# Editing a minibinder against a flavin reductase family protein

The target is a flavin reductase family protein from Actinomycetes.

Target sequence: MVKTMATSAQHPPGAPAWAPAPAPAPAELDAGTLRQAFGAYPTGVVAISALRGNEPVGFAASSFVSISLQPPMAAVSVARTSTTWPLLAEASVLGLSVLSHGQGALCRRLASRDGNRFDGVSWQPTAEGAVLIEDAALWLTARVNAVYDGGDHEIVLMELLTAELFSGVEPLVFHTSQFRELIPHG

Starting binder: SSDALLDEAEDLYEELMRDGADEADIAELEELIRAVAGEAEDVQIMYNFLQQHVQELREKRRRQ

The two are predicted to dock like this:
């Protein structure tokens, strides 16, 4: 049931000109509530990247999930508004780099729409054009297998082709909007 | 509103502008607000950075 309050509270006085008009919220679970709730689930960060021409293109996602061991599969969700994913969807092989504890600034750049995302970043290409970011906790290469509807996102299912784990490299971890330090095992 | 952190961040932005706070702090806050409002590749990541920045700015202002 849609409430009839759309005309009185939709344009708060003094809103900065840069702010978009607020979208109507869903009834019980609005976007702000969901963002806060999802923050209770701890995540890592994966950078998804490949060459376009001779230049690296990529973005960061907090939605990486392992799917299958046999065949080896993983998934990420990608916003339908992403301007980067359409460029990567054309790549034959994608690089997936699980970012390390010290890569918070890179994580921010790859999650935003800032230019020069790879400026000052150490990375290497594979022969297939995947991009792998140095100092990561894990490198995977992958090929898109299928794409499914996920509402305002697409669920990208990938077949994993290679994996290289960097033992002793601590991952970047978010929980409740804080970087978390993992206690090393002896 | 439907997003308490975004509302708090926008209020803090206006307060900082009014008080003439550090331009770098204001610019970073504005960038994070825009990202959460729909200009990001991963909104949850940028939401987390916004929350951290708001907390840091509130701490900095308490010490002044």
């Amino acid at each position: 049931m849609v409430k009839t309050m759309a005309t009185s509270a939709q344009h708060p006085p003094g809103a900065p000109a840069w702010a978009p008009a607020p979208a109507p919220a869903p009834a019980e679970l609005d976007a702000g509530t969901l963002r806060q709730a999802f923050g209770a689930y701890p995540t890592g960060v994966v950078a998804i990247s490949a060459l376009r021409g001779n230049e690296p293109v990529g973005f960061a996602a907090s939605s990486f999930v392992s799917i299958s061991l046999q065949p080896p599969m993983a998934a990420v969700s990608v916003a339908r508004t992403s301007t980067t994913w359409p460029l990567l969807a054309e790549a034959s092989v994608l690089g997936l780099s699980v970012l390390s504890h010290g890569q918070g600034a890179l994580c921010r750049r790859l999650a935003s729409r800032d230019g020069n995302r790879f400026d000052g970043v150490s990375w290497q290409p594979t022969a297939e054009g995947a991009v792998l970011i140095e100092d990561a906790a894990l490198w995977l290469t992958a090929r898109v297998n299928a794409v499914y509807d996920g509402g305002d996102h697409e669920i990208v299912l990938m077949e994993l082709l290679t994996a290289e784990l960097f033992s002793g490299v601590e991952p970047l971890v978010f929980h409740t909007s804080q970087f978390r330090e993992l206690i090393p095992h002896g | 509103s439907s997003d308490a952190l975004l509302d708090e961040a926008e209020d803090l932005y206006e307060e900082l502008m009014r008080d003439g706070a550090d331009e770098a702090d204001i610019a970073e806050l504005e960038e994070l607000i825009r990202a959460v409002a729909g200009e990001a590749e991963d909104v949850q990541i940028m939401y987390n950075f916004l929350q951290q920045h708001v907390q840091e700015l509130r701490e900095k202002r308490r010490r002044q």

However plausible, the structures and binding effects here are computed, not measured.

## The third helix and its surroundings

Binder Gln51, in the third helix, hydrogen-bonds to target Ser177. How does Q51Y change predicted affinity?

Result: Predicted affinity rises, and the edit is kept. Tyr51 loses the hydrogen bond but still rests against Ser177, so a broad ring may suit this surface better.

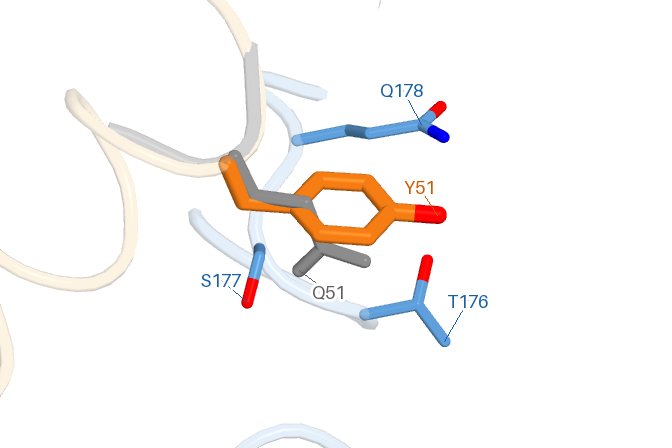
Q51Y, with the old side chain gray, the new one orange, and target Thr176, Ser177 and Gln178 blue. Throughout, dashed lines are the polar contacts of just the one model drawn; only those that persist from model to model count as bonds in the text.

Binder Glu28 forms a salt bridge with target Arg108, while binder Phe49 nestles among Cys107, Arg108, Phe174 and Phe179. Does the E28N, F49W variant outperform the best design so far?

Result: No, it is predicted to underperform. Asn28 offers only a hydrogen bond, and Trp49 trades Cys107 and Phe174 for Gly104. Lost charge or excess bulk could be responsible.

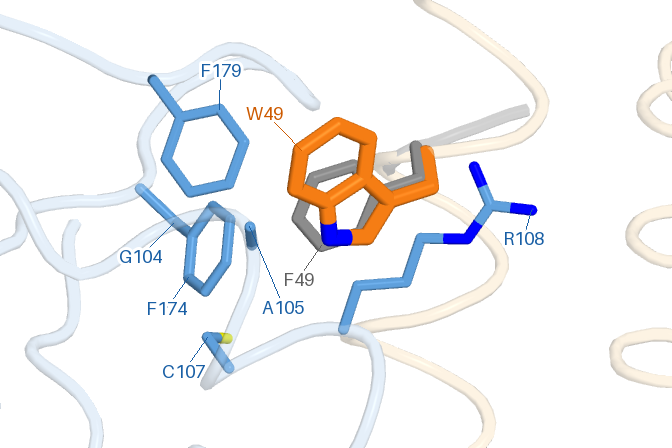
F49W among target Gly104, Cys107, Arg108, Phe174 and Phe179.

Binder Asp3 and Glu28 pair with target Arg35 and Arg108 respectively, and binder Asp42 shares a backbone hydrogen bond with Ala111. True or false: D3E, E28K and D42Y together change binding very little?

Result: False; predicted binding deteriorates sharply, leaving no reliable placement. Lysine may repel Arg108, or tyrosine may crowd the interface.

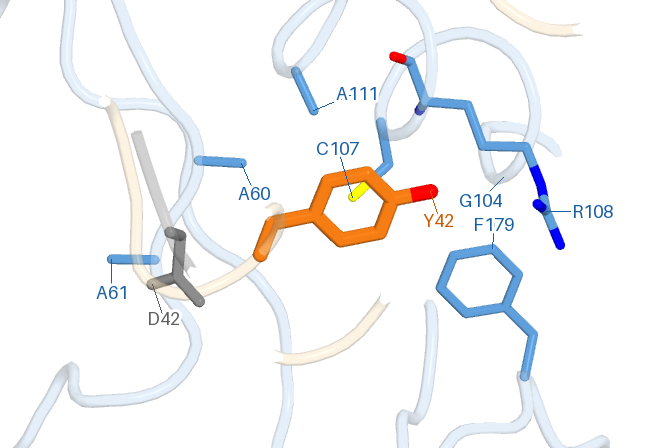
D42Y near target Ala60, Ala61 and Ala111.

Binder Glu28 and Leu32 contact target Arg108. Binder Glu41, in the loop before the third helix, hydrogen-bonds to Ser82, Thr83 and Thr84 and pairs with Arg113 and Arg117. True or false: the E28D, L32F, E41W variant binds less tightly?

Result: True, it is predicted to bind far less tightly, and its position is uncertain. Tryptophan probably cannot replace the carboxylate's polar network, though the other edits may contribute.

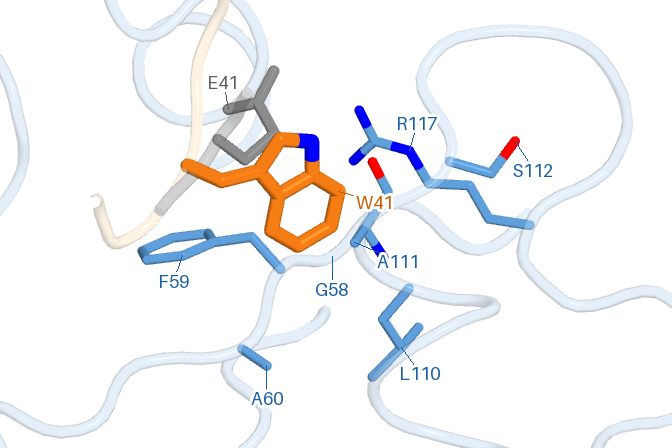
E41W near target Phe59, Ala111 and Arg117.

Binder Ser2 hydrogen-bonds to target Asp30, Asp3 pairs with target Arg35, and Asn48 touches target Phe174 and hydrogen-bonds to Ser177. What do S2V, D3H and N48K do to predicted affinity?

Result: Predicted affinity falls steeply, and no dependable bound structure emerges. Disturbing polar contacts in two separate patches is a possible cause.

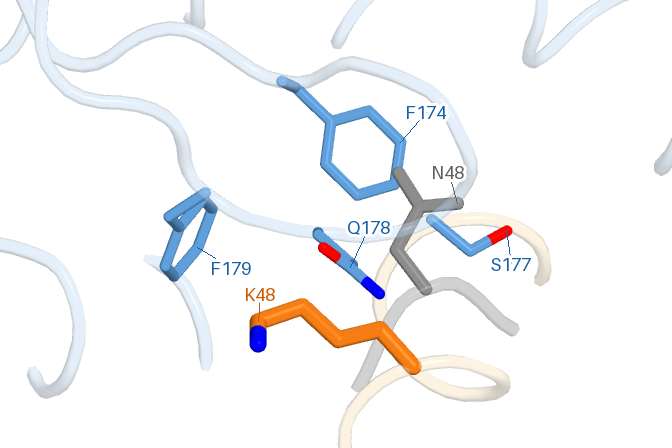
N48K beside target Phe174, Ser177 and Phe179.

Binder Glu28 pairs with target Arg108, Gly38 grazes target Arg113, and Phe49 meets target Phe174 and Phe179. Is it correct that the E28D, G38R, F49H variant outperforms the best design so far?

Result: Incorrect; it is predicted to underperform badly, without a settled position. Histidine may be too polar for the aromatic patch, and the added arginine may repel Arg113.

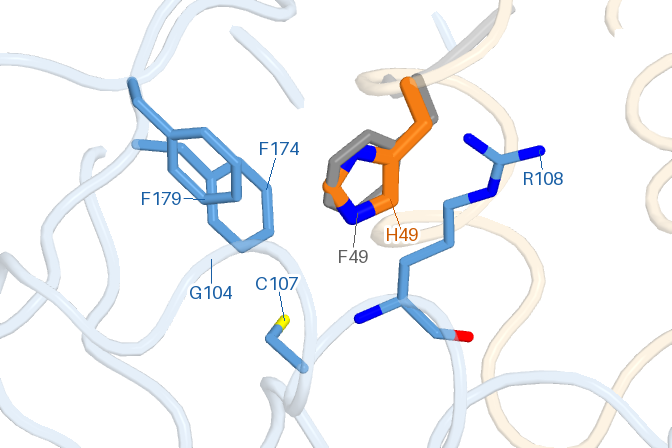
F49H among target Cys107, Arg108, Phe174 and Phe179.

## The N-terminus and the central loop

Binder Ser2 hydrogen-bonds to target Asp30, and Glu31, in the second helix, pairs with target Arg108. True or false: S2K with E31S changes binding very little?

Result: False; predicted binding improves, and both edits carry forward. Lys2 has no stable partner, and Ser31 replaces the salt bridge with a hydrogen bond. These contacts do not explain the gain.

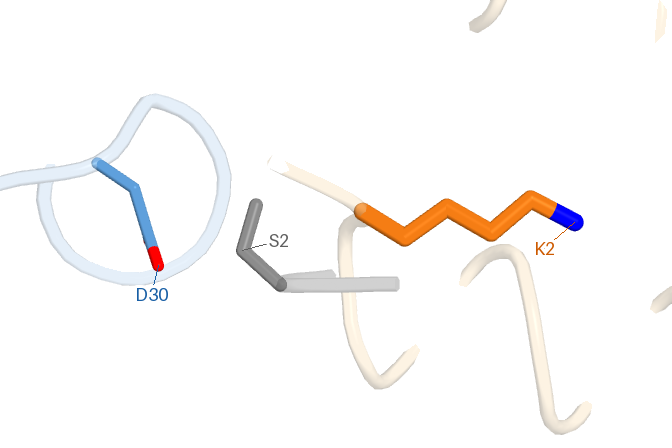
S2K beside target Asp30.

Binder Ala35 makes no lasting contact, Glu39 brushes target Arg113, and Val43 leans on target Arg35. True or false: the A35G, E39D, V43P variant binds less tightly?

Result: False; it is predicted to bind more tightly, and all three edits stay. Asp39 forms a salt bridge with Arg113, while Pro43 lightly meets target Ala79 and Thr81. The charge pair may help, as may proline's rigidity at the start of the third helix.

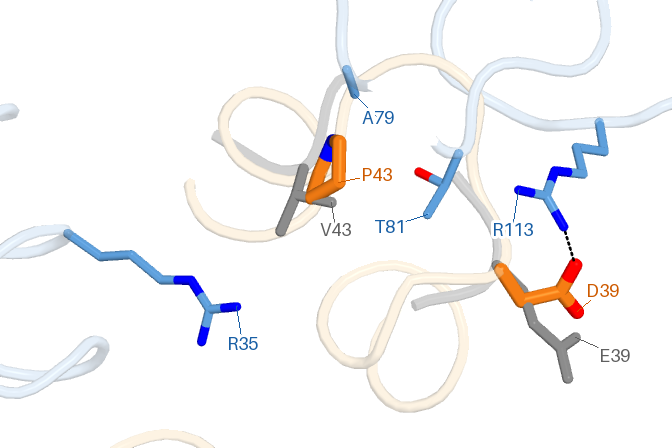
V43P and E39D with target Arg35, Ala79, Thr81 and Arg113.

Binder Ser1 skims target Asp30 and Ala31, and Ala40's backbone bonds to target Arg113. Binder Ile45 sits among Ala60, Ala61, Ser62, Cys107, Ala111 and Phe174. How does predicted affinity respond to S1Q, A40V and I45T?

Result: Predicted affinity drops greatly, although Gln1 and Val40 add packing. Thr45 hydrogen-bonds to Ser62 but packs only against Ala111, suggesting that polar bonds cannot compensate for an underfilled, mostly nonpolar pocket.

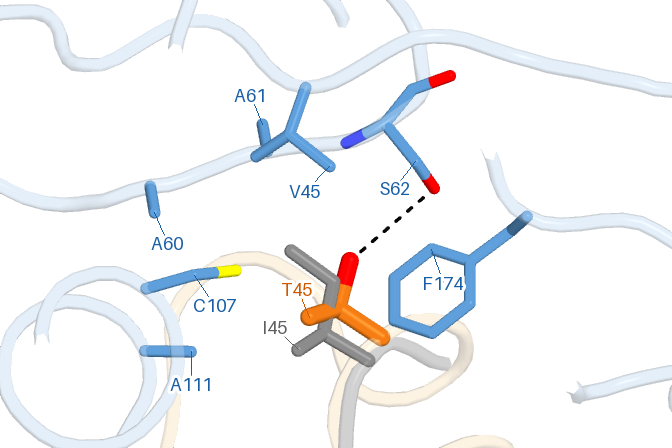
I45T among target Ala60, Ala61, Ser62, Ala111 and Phe174.

Binder Lys2 scarcely reaches target Asp30 and Gly32, and binder Glu56 has no consistent partner. Does the K2D, E56K variant outperform the best design so far?

Result: Yes, it is predicted to do so, and both edits are retained. Asp2 lies against Asp30 and shares a backbone hydrogen bond with Gly32, perhaps securing the N-terminus. Lys56 still lacks a partner, though an indirect contribution is possible.

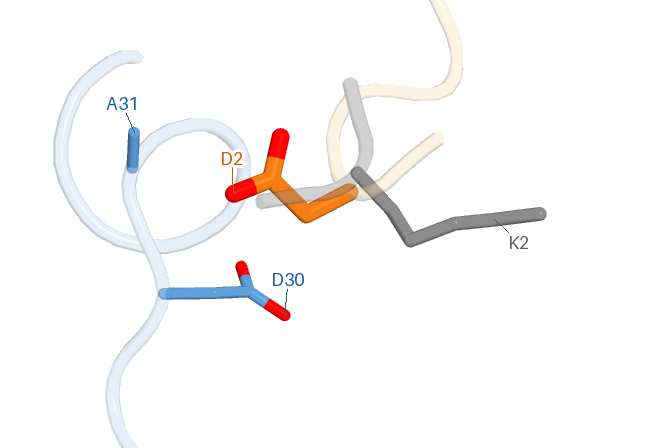
K2D beside target Asp30 and Ala31.

Binder Val36 rests on target Arg35, Ala40 grazes target Arg113, and Glu41 bonds to target Ser82, Thr83, Thr84 and Arg117. True or false: V36P, A40K and E41K leave binding nearly unchanged?

Result: False; predicted binding deteriorates severely, with no trustworthy placement. The lysines probably oppose the target's arginines, and proline may distort the second helix.

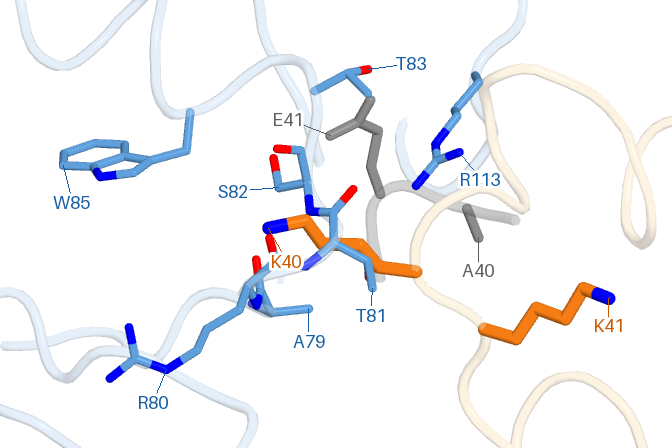
E41K and A40K, overlaid on the earlier design's pose, near target Thr81, Ser82, Thr83 and Arg113.

Binder Asp3 pairs with target Arg35, Ala40 makes only glancing contacts, and Phe49 occupies the target's aromatic patch. True or false: the D3S, A40I, F49Q variant binds less tightly?

Result: True; predicted binding is far weaker, and the bound arrangement is unresolved. Removing both a charge and a ring plausibly costs two footholds.

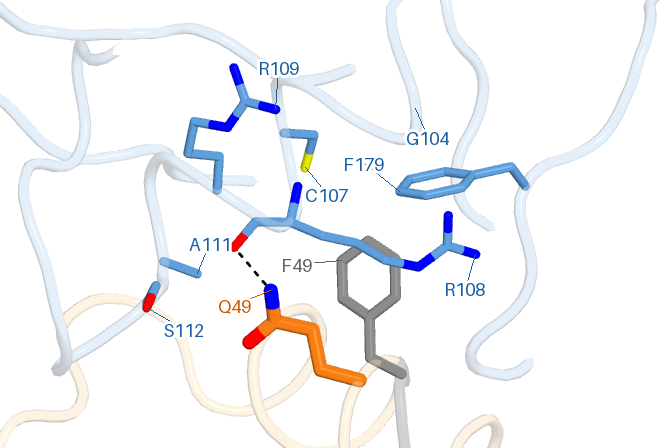
F49Q near target Cys107, Arg108 and Phe179.

Besides pairing with target Arg35, binder Asp3 touches Gly32. What does D3Q alone do to predicted affinity?

Result: Predicted affinity falls. Gln3 holds neither contact, so this isolated edit suggests that the negative charge helps tether the N-terminus.

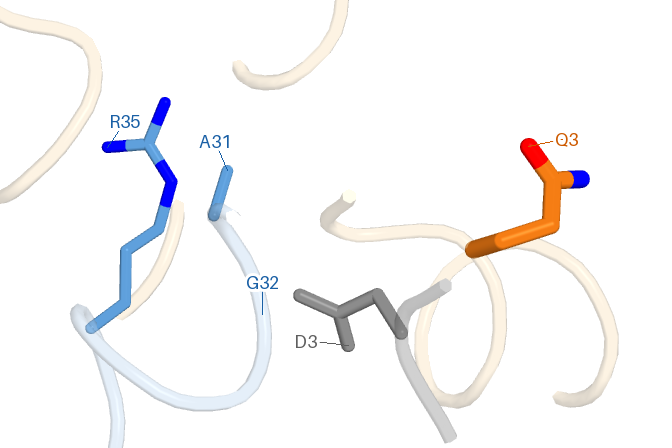
D3Q beside target Ala31, Gly32 and Arg35.

## The helical face and adjoining loops

Binder Gln44 brushes target Arg35, Phe38 and Ser62, while Tyr51 covers target Ser177 and Gln178. Does the Q44E, Y51N variant outperform the best design so far?

Result: No, it underperforms in the prediction. Glu44 gains a salt bridge to Arg35 as binder Asp3 loses its own, suggesting competition. Asn51 bonds to Ser177's backbone but gives up Gln178, another possible cost.

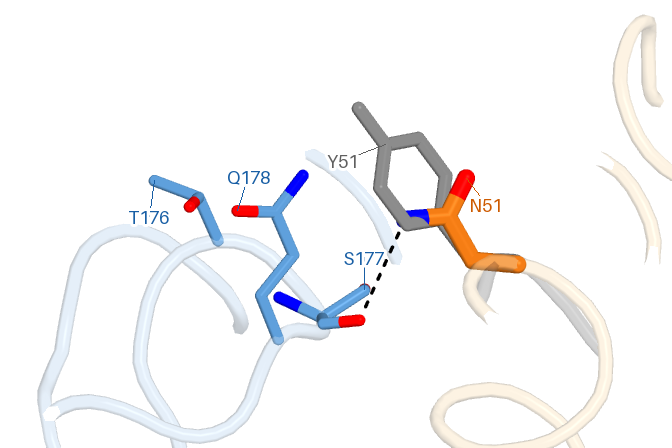
Y51N beside target Thr176, Ser177 and Gln178.

Binder Met46 lies across target Arg108, Ala111 and Ser112, and Tyr47 against target Arg35. True or false: M46I with Y47F changes binding very little?

Result: False; predicted binding deteriorates. Ile46 loses Arg108, while Phe47 keeps Arg35 and adds target Gln36. A branched side chain may fit less well than methionine, or tyrosine's hydroxyl may matter.

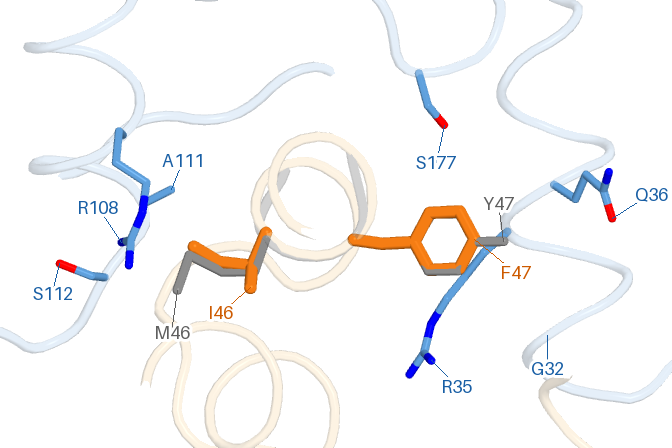
M46I and Y47F with target Arg35, Gln36, Arg108, Ala111 and Ser112.

Binder Asp2 contacts target Asp30 and Gly32, and Met46 again spans target Arg108, Ala111 and Ser112. True or false: the D2V, M46L variant binds less tightly?

Result: True, it is predicted to bind much less tightly. Val2 loses the backbone bond to Gly32, but Leu46 keeps methionine's partners, so the contacts hardly explain so large a drop.

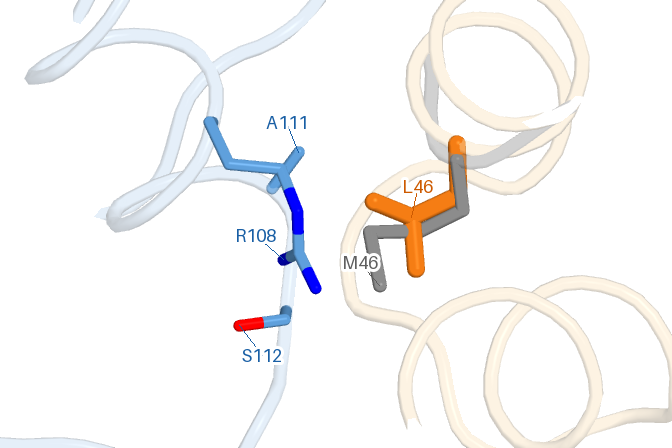
M46L beside target Arg108, Ala111 and Ser112.

Binder Val36 touches target Arg35, and Tyr51 touches target Ser177 and Gln178. How do V36Y and Y51L change predicted affinity?

Result: Predicted affinity falls sharply. Tyr36 adds a backbone hydrogen bond to Arg35, but binder Asp3 loses its salt bridge there, and Leu51 misses Gln178. The new ring may displace the N-terminus.

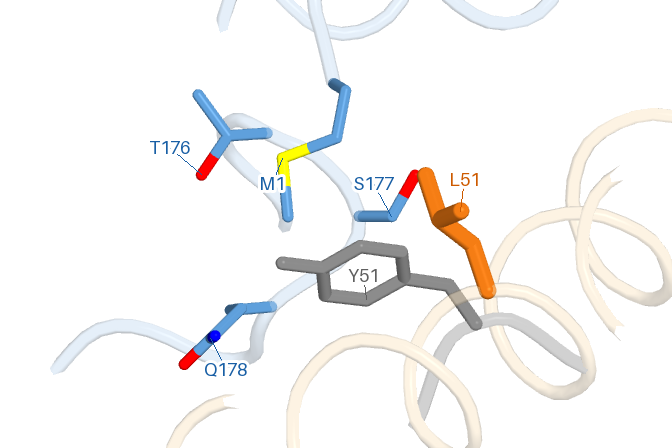
Y51L near target Thr176, Ser177 and Gln178.

Binder Asp2 bonds to target Gly32, Glu41 reaches target Ser82, Thr83, Thr84, Ala111 and Arg117, and Tyr47 rests on target Arg35. Does the D2Y, E41D, Y47N variant outperform the best design so far?

Result: No, it is predicted to underperform. Tyr2 bonds to target Asp30 instead, and Asn47 hydrogen-bonds to Arg35. Asp41 keeps the Arg117 salt bridge but loses Thr83 and Ala111, hinting that length matters alongside charge.

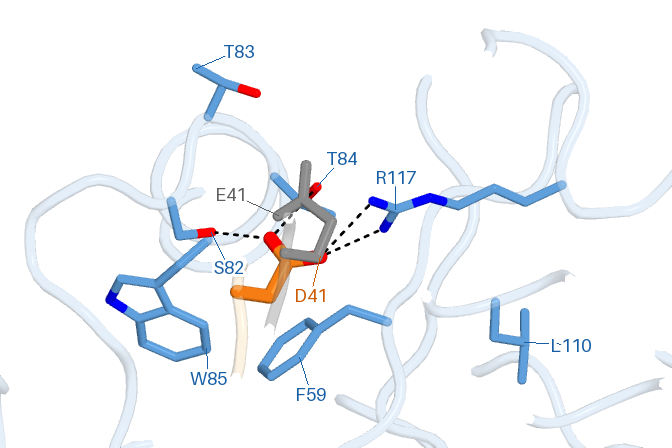
E41D among target Phe59, Ser82, Thr83, Thr84 and Arg117.

## The whole interface

The best design overall carries S2D, E31S, A35G, E39D, V43P, Q51Y and E56K, and is predicted to bind far better than the start.

Final binder: SDDALLDEAEDLYEELMRDGADEADIAELESLIRGVAGDAEDPQIMYNFLYQHVQKLREKRRRQ

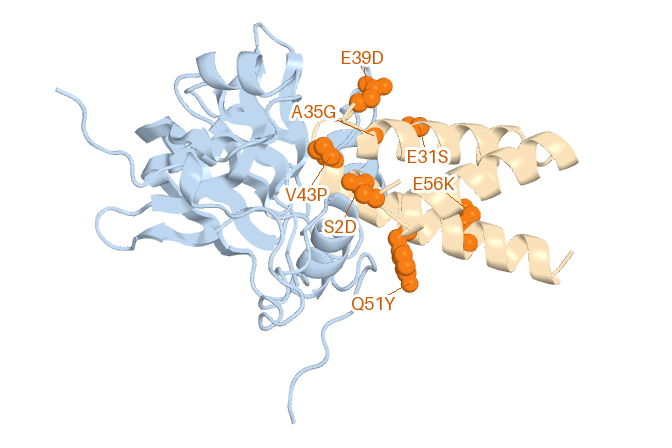
The final complex, with the target pale blue, the binder pale orange, and side chains that differ from the start as orange spheres.

What does this target want? The predictions favor acidic binder residues facing its arginines: Asp3 at Arg35, Glu28 at Arg108, Asp39 at Arg113, and Glu41 at Arg117, where glutamate also reaches the target's Ser82–Thr84 loop. Extra acid is not always favored, since successful variants carry serine at binder position 31 and glutamine at 44.

Along the binder's third helix, they favor nonpolar Ile45 in the pocket, flexible Met46, Phe49 against the target's phenylalanines, hydrogen-bonding Asn48, and tyrosines at 47 and 51.

They disfavor variants with bulky or positive residues at binder position 41, polar ones at 45 or 49, or no acid at 3. Only Q51Y and D3Q are tested alone, so the other preferences remain inferences from combined edits.